# Redesigning a nanobody against a Flavobacterium Hpt domain protein

The starting design was a nanobody that sat against a mostly helical face of an Hpt domain-containing protein from Flavobacterium. Binding was never measured; every structure and outcome here is a computed prediction. Residues are numbered sequentially along each chain, not by an antibody scheme.

Target: MEEPNFTYLNSLTAGDKAFEEKILKIIITEFPEEKNLYLNNIILNKLDQAANNVHKIKHKISLLGLEQSYGLASQHELNLINDNSILHEDFTEILNTINRFLKEL

Starting nanobody: EVQLVESGGGLVEAGGSLRLSCVASGLTFSNYVLAWFRQVPGQEREFVSHIDRREGGTYYADSVKGRFTISRDNAKNAMYLQMNELKPDDTAVYYCAAVLLRPPSYSPGSPNNFWGQGTQVTVSS

Predicted complex (target, then binder):
């Protein structure tokens, strides 16, 4: 089971803890609104806008070391562009996992 | 004919509780992702809560998290929203929504989301 972690973020920042904390603070600040916009757009059937939301969220997925989830998010984004929301529930499971992780920091 | 009918709205003092219900006919809720939205006149509909078909898939807007609880009862073809610690800012028309996730073969233009008529919730200070 894939879990959020800081391995990629540590590598990206070359161990600079101040830089790591800055990036993490951006994730904590932006993720809740990006999640809410995504959920809103899916229910309103604005799938092109939902794809844009997925696009932004998947970069945070990558920063949190979730390589398999990034692949799923990328496929979900492509599906949404093609009017296909079949991966929605798989994607919201990723969102829930991230939300729990960020809440416990 | 598909109908989603909300009930349970009303006037309540701040700090109080209400339980909204949404009952469907003409569709089977177990096949749908379900949601509550709310709308204040002159504003766009605002996401409140969403429940997936999969077990444990509940989600909330930050403004209601910890105070509202969404649930579904597929046997009764119903969805519920328990609203606790109500605030004047919660005053709105609350809408039930059911969304069918689109597979690749789904016909363009076919309805994949359905809405109820809304139920008024008014929270006095």
């Amino acid at each position: 089971m894939e879990e959020p972690n800081f391995t990629y973020l540590n590598s990206l920042t070359a161990g600079d803890k101040a830089f790591e904390e800055k990036i993490l603070k951006i994730i904590i600040t932006e993720f809740p609104e990006e999640k809410n916009l995504y959920l809103n757009n899916i229910i309103l059937n604005k799938l092109d806008q939902a794809a844009n939301n997925v696009h932004k969220i998947k970069h945070k997925i990558s920063l949190l070391g979730l390589e398999q989830s990034y692949g799923l998010a990328s496929q979900h984004e492509l599906n949404l562009i093609n009017d296909n929301s079949i991966l929605h529930e798989d994607f919201t499971e990723i969102l829930n996992t991230i939300n729990r992780f960020l809440k416990e920091l | 004919e598909v109908q989603l009918v909300e009930s349970g709205g009303g006037l309540v003092e701040a700090g109080g509780s209400l339980r909204l219900s949404c009952v469907a006919s003409g569709l089977t809720f177990s096949n749908y992702v379900l949601a509550w939205f709310r709308q204040v006149p002159g504003q766009e509909r605002e996401f409140v809560s969403h429940i997936d078909r999969r077990e444990g898939g509940t989600y909330y807007a930050d403004s209601v998290k910890g105070r509202f609880t969404i649930s579904r009862d597929n046997a009764k073809n119903a969805m519920y929203l328990q609203m606790n610690e109500l605030k004047p800012d919660d005053t709105a028309v609350y809408y039930c929504a059911a969304v069918l996730l689109r597979p690749p073969s789904y016909s363009p233009g076919s309805p994949n989301n359905f809405w109820g008529q809304g139920t008024q919730v008014t929270v006095s200070s």

The nanobody's framework aromatics F37, F47 and W115 covered a largely hydrophobic patch formed by target L39, N40, I43 and L44. CDR2 met the helix carrying the target's acidic E89, D90 and E93, while CDR3 reached the target loops around N45 and D83. Each variant was made from, and compared with, the best design so far, the incumbent. All swaps were in the nanobody.

1. N113L replaced a CDR3 asparagine that hydrogen-bonded to the backbone of target I43. Predicted affinity fell, and the swap was dropped. The variant could not be placed reliably on the target. A leucine side chain cannot make that bond, and in this setting it may have gained too little in return.

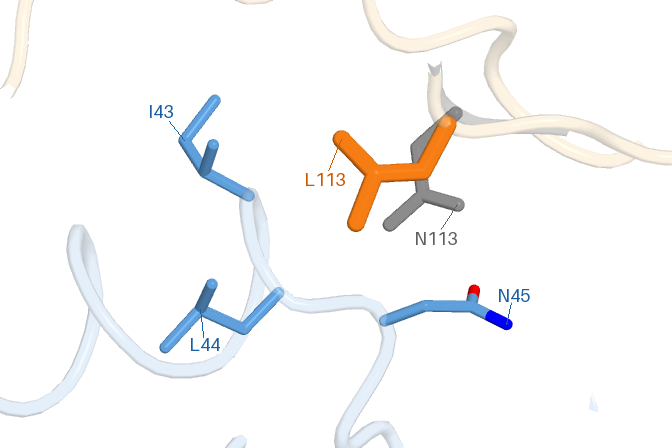
N113L beside target I43, L44 and N45, with the old side chain gray, the new one orange and target residues blue. Only one of the repeated predictions is pictured each time, with dashes for its possible hydrogen bonds; the text counts only contacts that most of the models share.

2. A35T changed a CDR1 alanine resting on target I43, and D52E lengthened a CDR2 aspartate that hydrogen-bonded to target H88 and T92, close to E89. The pair was computed to be unfavorable, with no dependable bound structure. Either larger side chain may have fitted poorly, and glutamate kept a negative charge where the target was already acidic.

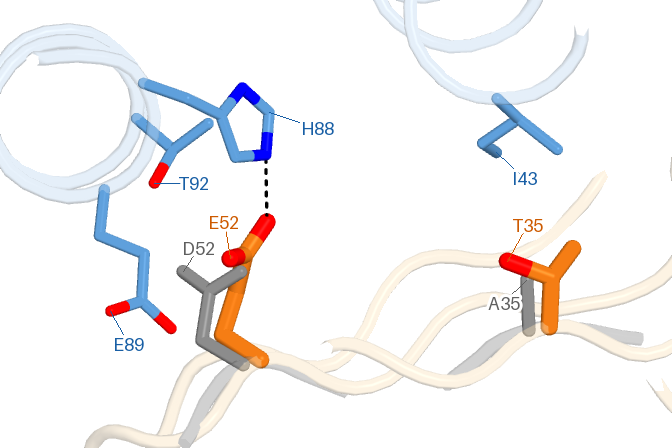
D52E and A35T with target I43, H88, E89 and T92.

3. R54T removed a CDR2 arginine that formed salt bridges with target E89, D90 and E93, while L101I reshaped a CDR3 leucine lying against target H88 and E89. Computed binding went down, and the binding geometry was uncertain. Losing a positive charge beside an acidic cluster is a plausible cause, though either swap could have been responsible.

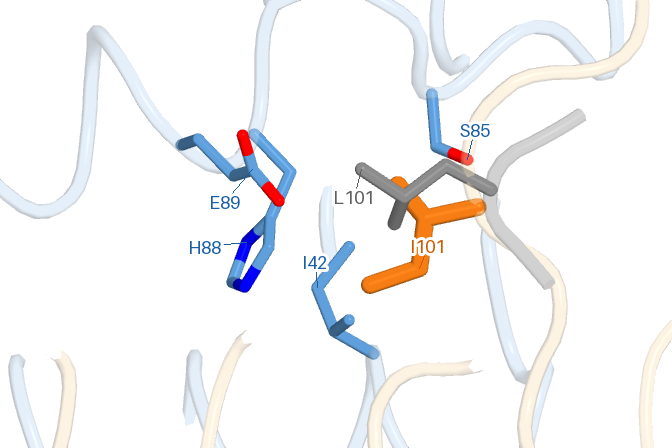
L101I with target I42, S85, H88 and E89.

4. D52H and Y59H put two histidines into CDR2. The aspartate had hydrogen-bonded to target H88 and T92; the tyrosine had bonded to T92 and lain across target L39, T92 and N96. Predicted affinity was lower, and no trustworthy complex emerged. Histidine, smaller and more polar than tyrosine, may have covered that surface less well.

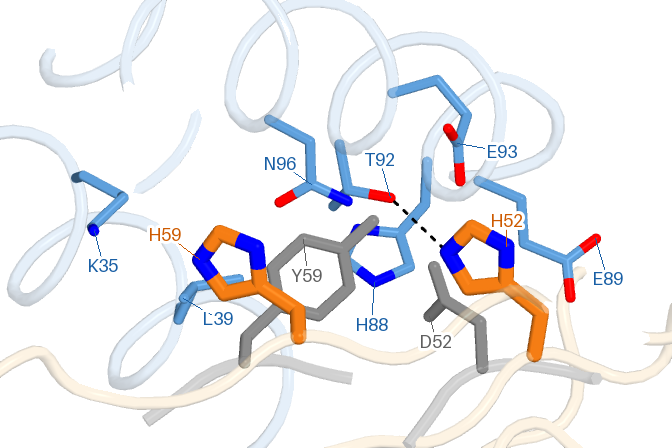
Y59H and D52H near target L39, H88, E89, T92 and N96.

5. R54I exchanged the arginine facing the target's acidic cluster, and L101I again altered the leucine on target H88 and E89. Predicted affinity fell, leaving the variant's position unclear. Like threonine, isoleucine cannot form salt bridges, but both variants also carried L101I, so the arginine's contribution was not isolated.

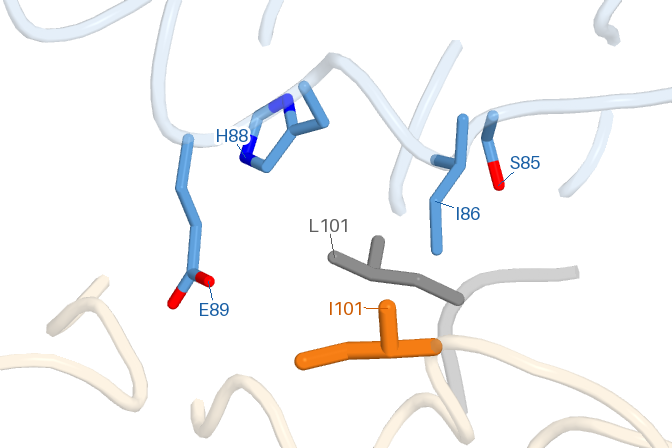
L101I laid onto the incumbent's pose, with target S85, I86, H88 and E89.

6. R102N shortened a CDR3 arginine that made a salt bridge with target D83 and backbone hydrogen bonds with target S85. This single swap was computed to be unfavorable. The model was too uncertain to show new contacts, but asparagine probably lacked the reach and charge that suited this loop.

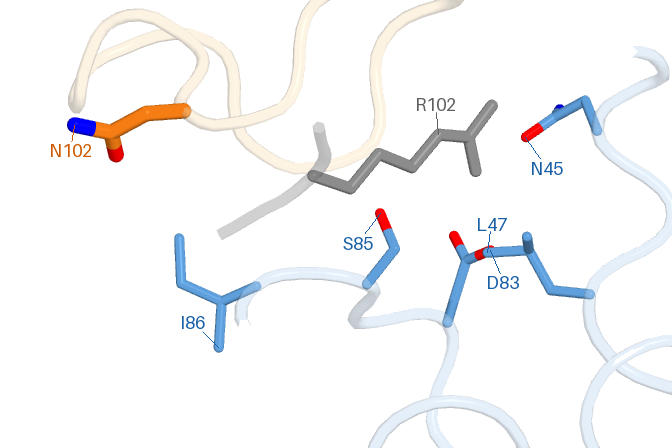
R102N laid onto the incumbent's pose, with target N45, L47, D83, S85 and I86.

7. R54K changed the arginine paired with target E89, D90 and E93, and N113L replaced the asparagine bonded to target I43. Computed binding went down, so the starting design remained the incumbent. No clear binding mode appeared. Because N113L had already been unfavorable alone, this said little about whether lysine could stand in for arginine.

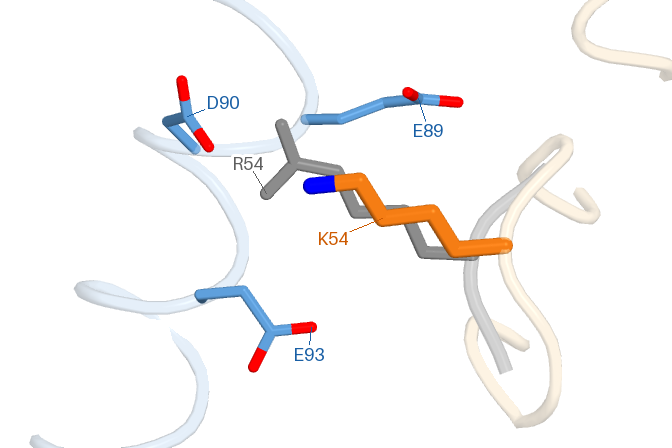
R54K with target E89, D90 and E93.

8. P103G and G109D altered CDR3, where the proline only grazed target N84 and the glycine had no consistent partner. Predicted affinity rose, and this variant became the incumbent. Neither new residue added a contact, but nanobody R102 now also leaned on target N45 and L47. A flexible glycine next door may have let the arginine settle, although G109D could have contributed.

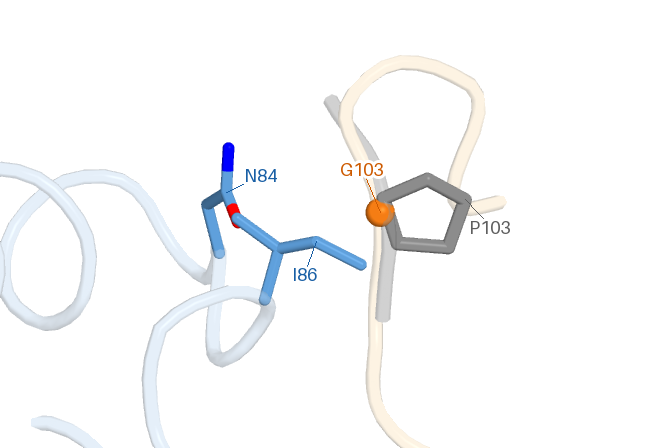
P103G with target N84 and I86.

9. Y59F took the hydroxyl off the CDR2 tyrosine that lay across target L39, T92 and N96 and hydrogen-bonded to T92. Computed binding went up, and the swap was kept. Phenylalanine covered the same residues without the hydrogen bonds, while nanobody R102 slipped off target N45. The ring apparently mattered more than the hydroxyl, whose bonds may not have repaid the cost of leaving water.

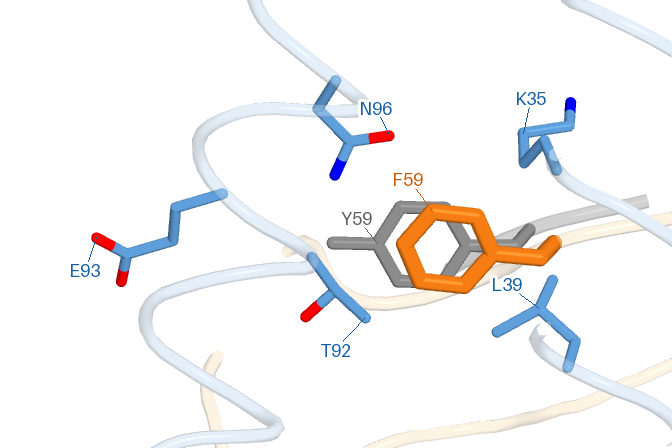
Y59F with target K35, L39, T92, E93 and N96.

10. F59H changed that ring on target L39, T92 and N96, and V99I enlarged a CDR3 valine touching target I43. Predicted affinity fell sharply, and the complex could not be modelled with confidence. A polar ring may have been a poor partner for target L39, though the added bulk of isoleucine could not be ruled out.

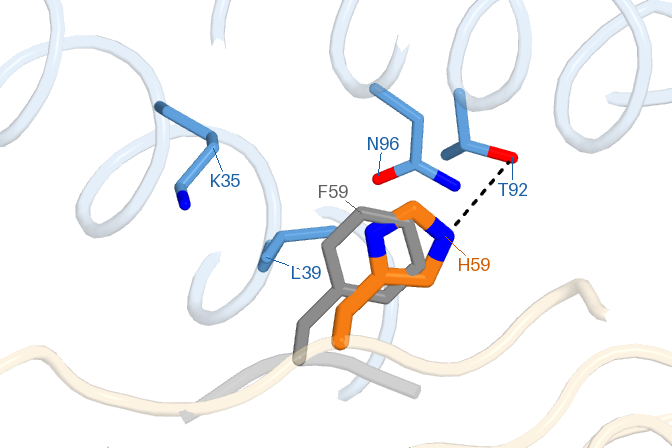
F59H with target K35, L39, T92 and N96.

11. A97L and N112F enlarged two CDR3 residues, an alanine that skimmed target I43 and an asparagine hydrogen-bonded to target N45. Together they were computed to be unfavorable. Leucine still hardly reached I43, and phenylalanine rested on N45 without the bond. Nanobody F37, F47 and H50 also lost contacts with target N40, L39 and H88 respectively, suggesting that the extra bulk disturbed the wider fit.

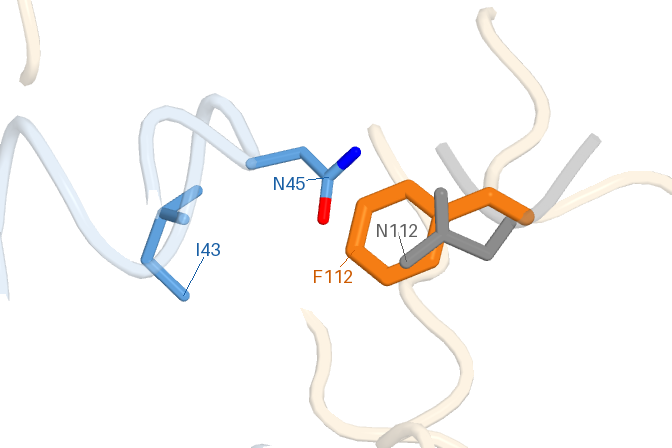
N112F with target I43 and N45.

12. Y106D replaced a CDR3 tyrosine that brushed target D83. Predicted affinity was essentially unchanged, and the incumbent stayed. The aspartate found no lasting partner, and nanobody R102 lost its contact with target L47. The position was probably too peripheral for a new negative charge to matter much.

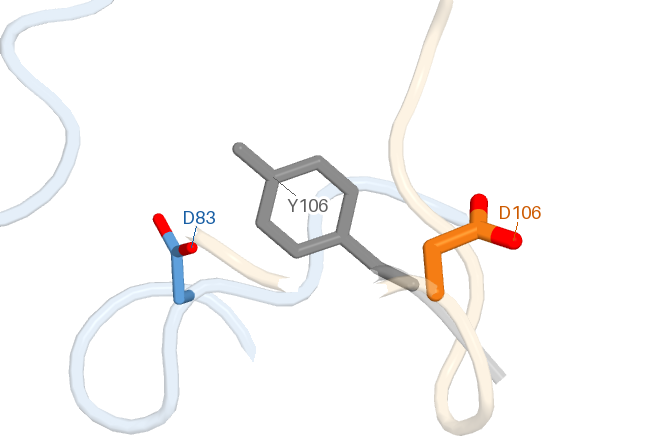
Y106D with target D83.

13. D52I removed the aspartate that hydrogen-bonded to target H88 and T92 beside E89, and S110K changed a CDR3 serine with no regular target contact. Predicted affinity was higher, and both were carried forward. Isoleucine lay against target E89, now joined by nanobody V33, while the lysine stayed unengaged. Nanobody H50 left target L39, and nanobody R54 lost its salt bridge and backbone hydrogen bond to E89. Relief of repulsion between two acids may have outweighed the lost bonds, though neither swap was tested alone.

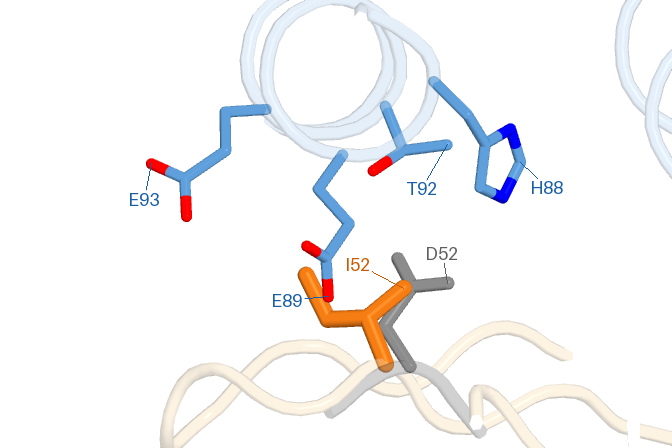
D52I with target H88, E89, T92 and E93.

14. V99L changed the valine on target I43, and N113L replaced an asparagine that by now hydrogen-bonded to target N45. Computed binding went up, giving a new incumbent. Nanobody L99 stayed on I43, and L113 met target L44. Nanobody F47 and H50 gained contact with I43 as W115 lost it, and F47 left target N36. N113L had been unfavorable earlier, so its effect seemed to depend on context, perhaps on L99 or the swaps kept since.

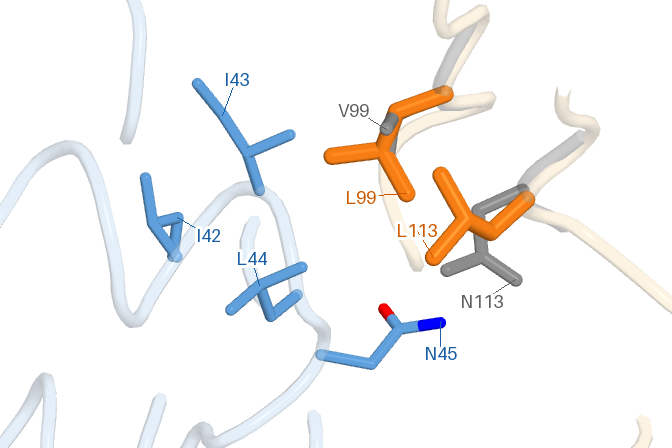
N113L and V99L with target I42, I43, L44 and N45.

15. L101F enlarged the leucine against target H88 and E89, while N112D put an acid in place of the asparagine bonded to target N45. Predicted affinity was far lower, with no credible bound arrangement. The ring may have been too large, or the charge costly to bury; the pair left both explanations open.

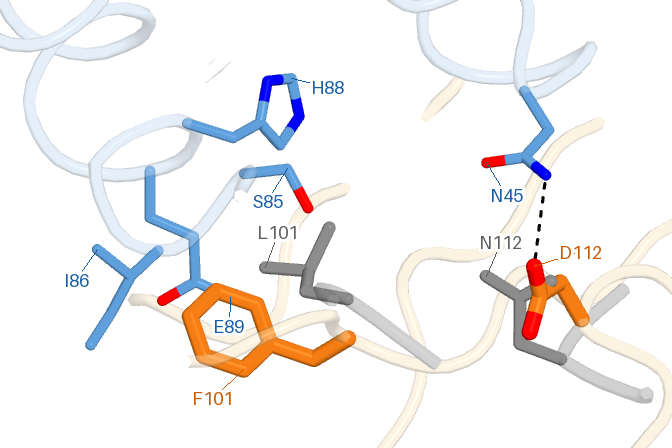
L101F and N112D with target N45, S85, I86, H88 and E89.

16. Y106K put a positive charge where the tyrosine lightly touched target D83. Computed binding held about level, and the swap was not kept. Lysine lay against target N82 and hydrogen-bonded to its backbone, but nanobody R102 lost its contacts with target L47 and D83, including the salt bridge. Gain and loss may have cancelled.

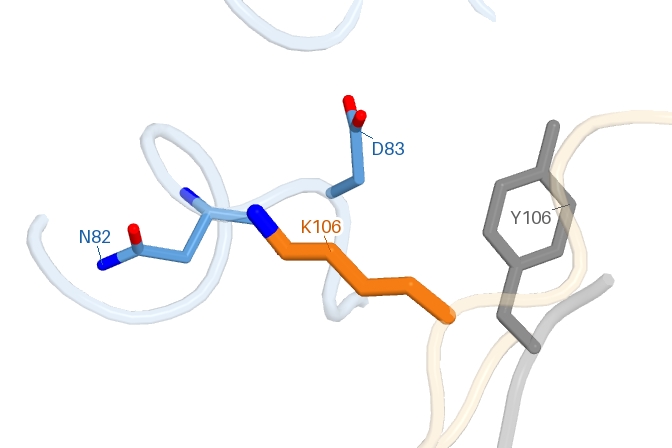
Y106K with target N82 and D83.

17. G56L added a side chain to a CDR2 glycine at the edge of target N96, and F59K replaced the ring covering target L39, T92 and N96. The combination was computed to be strongly unfavorable, and its placement was unresolved. Lysine may have been a poor substitute for a flat, nonpolar ring, or the loop may have needed glycine's flexibility.

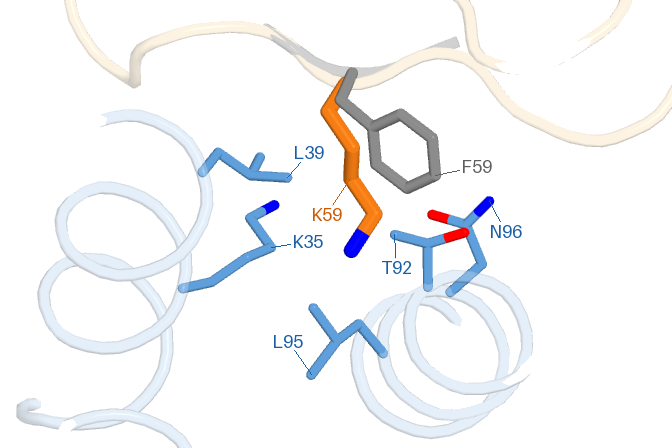
F59K laid onto the incumbent's pose, with target K35, L39, T92, L95 and N96.

The best design was variant 14, which carried D52I, Y59F, V99L, P103G, G109D, S110K and N113L. Its predicted affinity was far higher than that of the starting design, and its interface was modelled with confidence.

Final nanobody: EVQLVESGGGLVEAGGSLRLSCVASGLTFSNYVLAWFRQVPGQEREFVSHIIRREGGTFYADSVKGRFTISRDNAKNAMYLQMNELKPDDTAVYYCAALLLRGPSYSPDKPNLFWGQGTQVTVSS

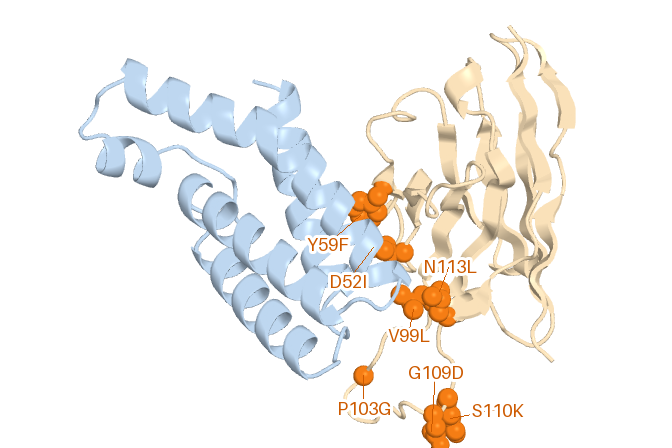
The final complex, with the target pale blue, the nanobody pale orange and side chains that differ from the start as orange spheres.

Against this target, the predictions favored hydrophobic cover over L39, I43 and L44. The nanobody supplied it with A35, F37, F47 and W115, along with leucines at 99 and 113, which helped as a pair. Phenylalanine at nanobody position 59 was the only gain traced to a single swap. Variants with histidine or lysine there had lower predicted affinity, although each carried a second change.

Around the target's acids, the predictions favored keeping the nanobody's arginines: R53 for target E89, R54 for D90 and E93, and R102 for D83. The preferred design also had nonpolar isoleucine instead of an acid at nanobody position 52, leucine at 101, glycine at 103, and H50 and N112 hydrogen-bonding to target H88 and N45 respectively. Nanobody position 106 accepted either charge without benefit. The predictions argued against shortening R102 to asparagine and, less directly because the swaps came in pairs, against removing the charge at 54, reshaping L101, or making position 112 bulky or acidic.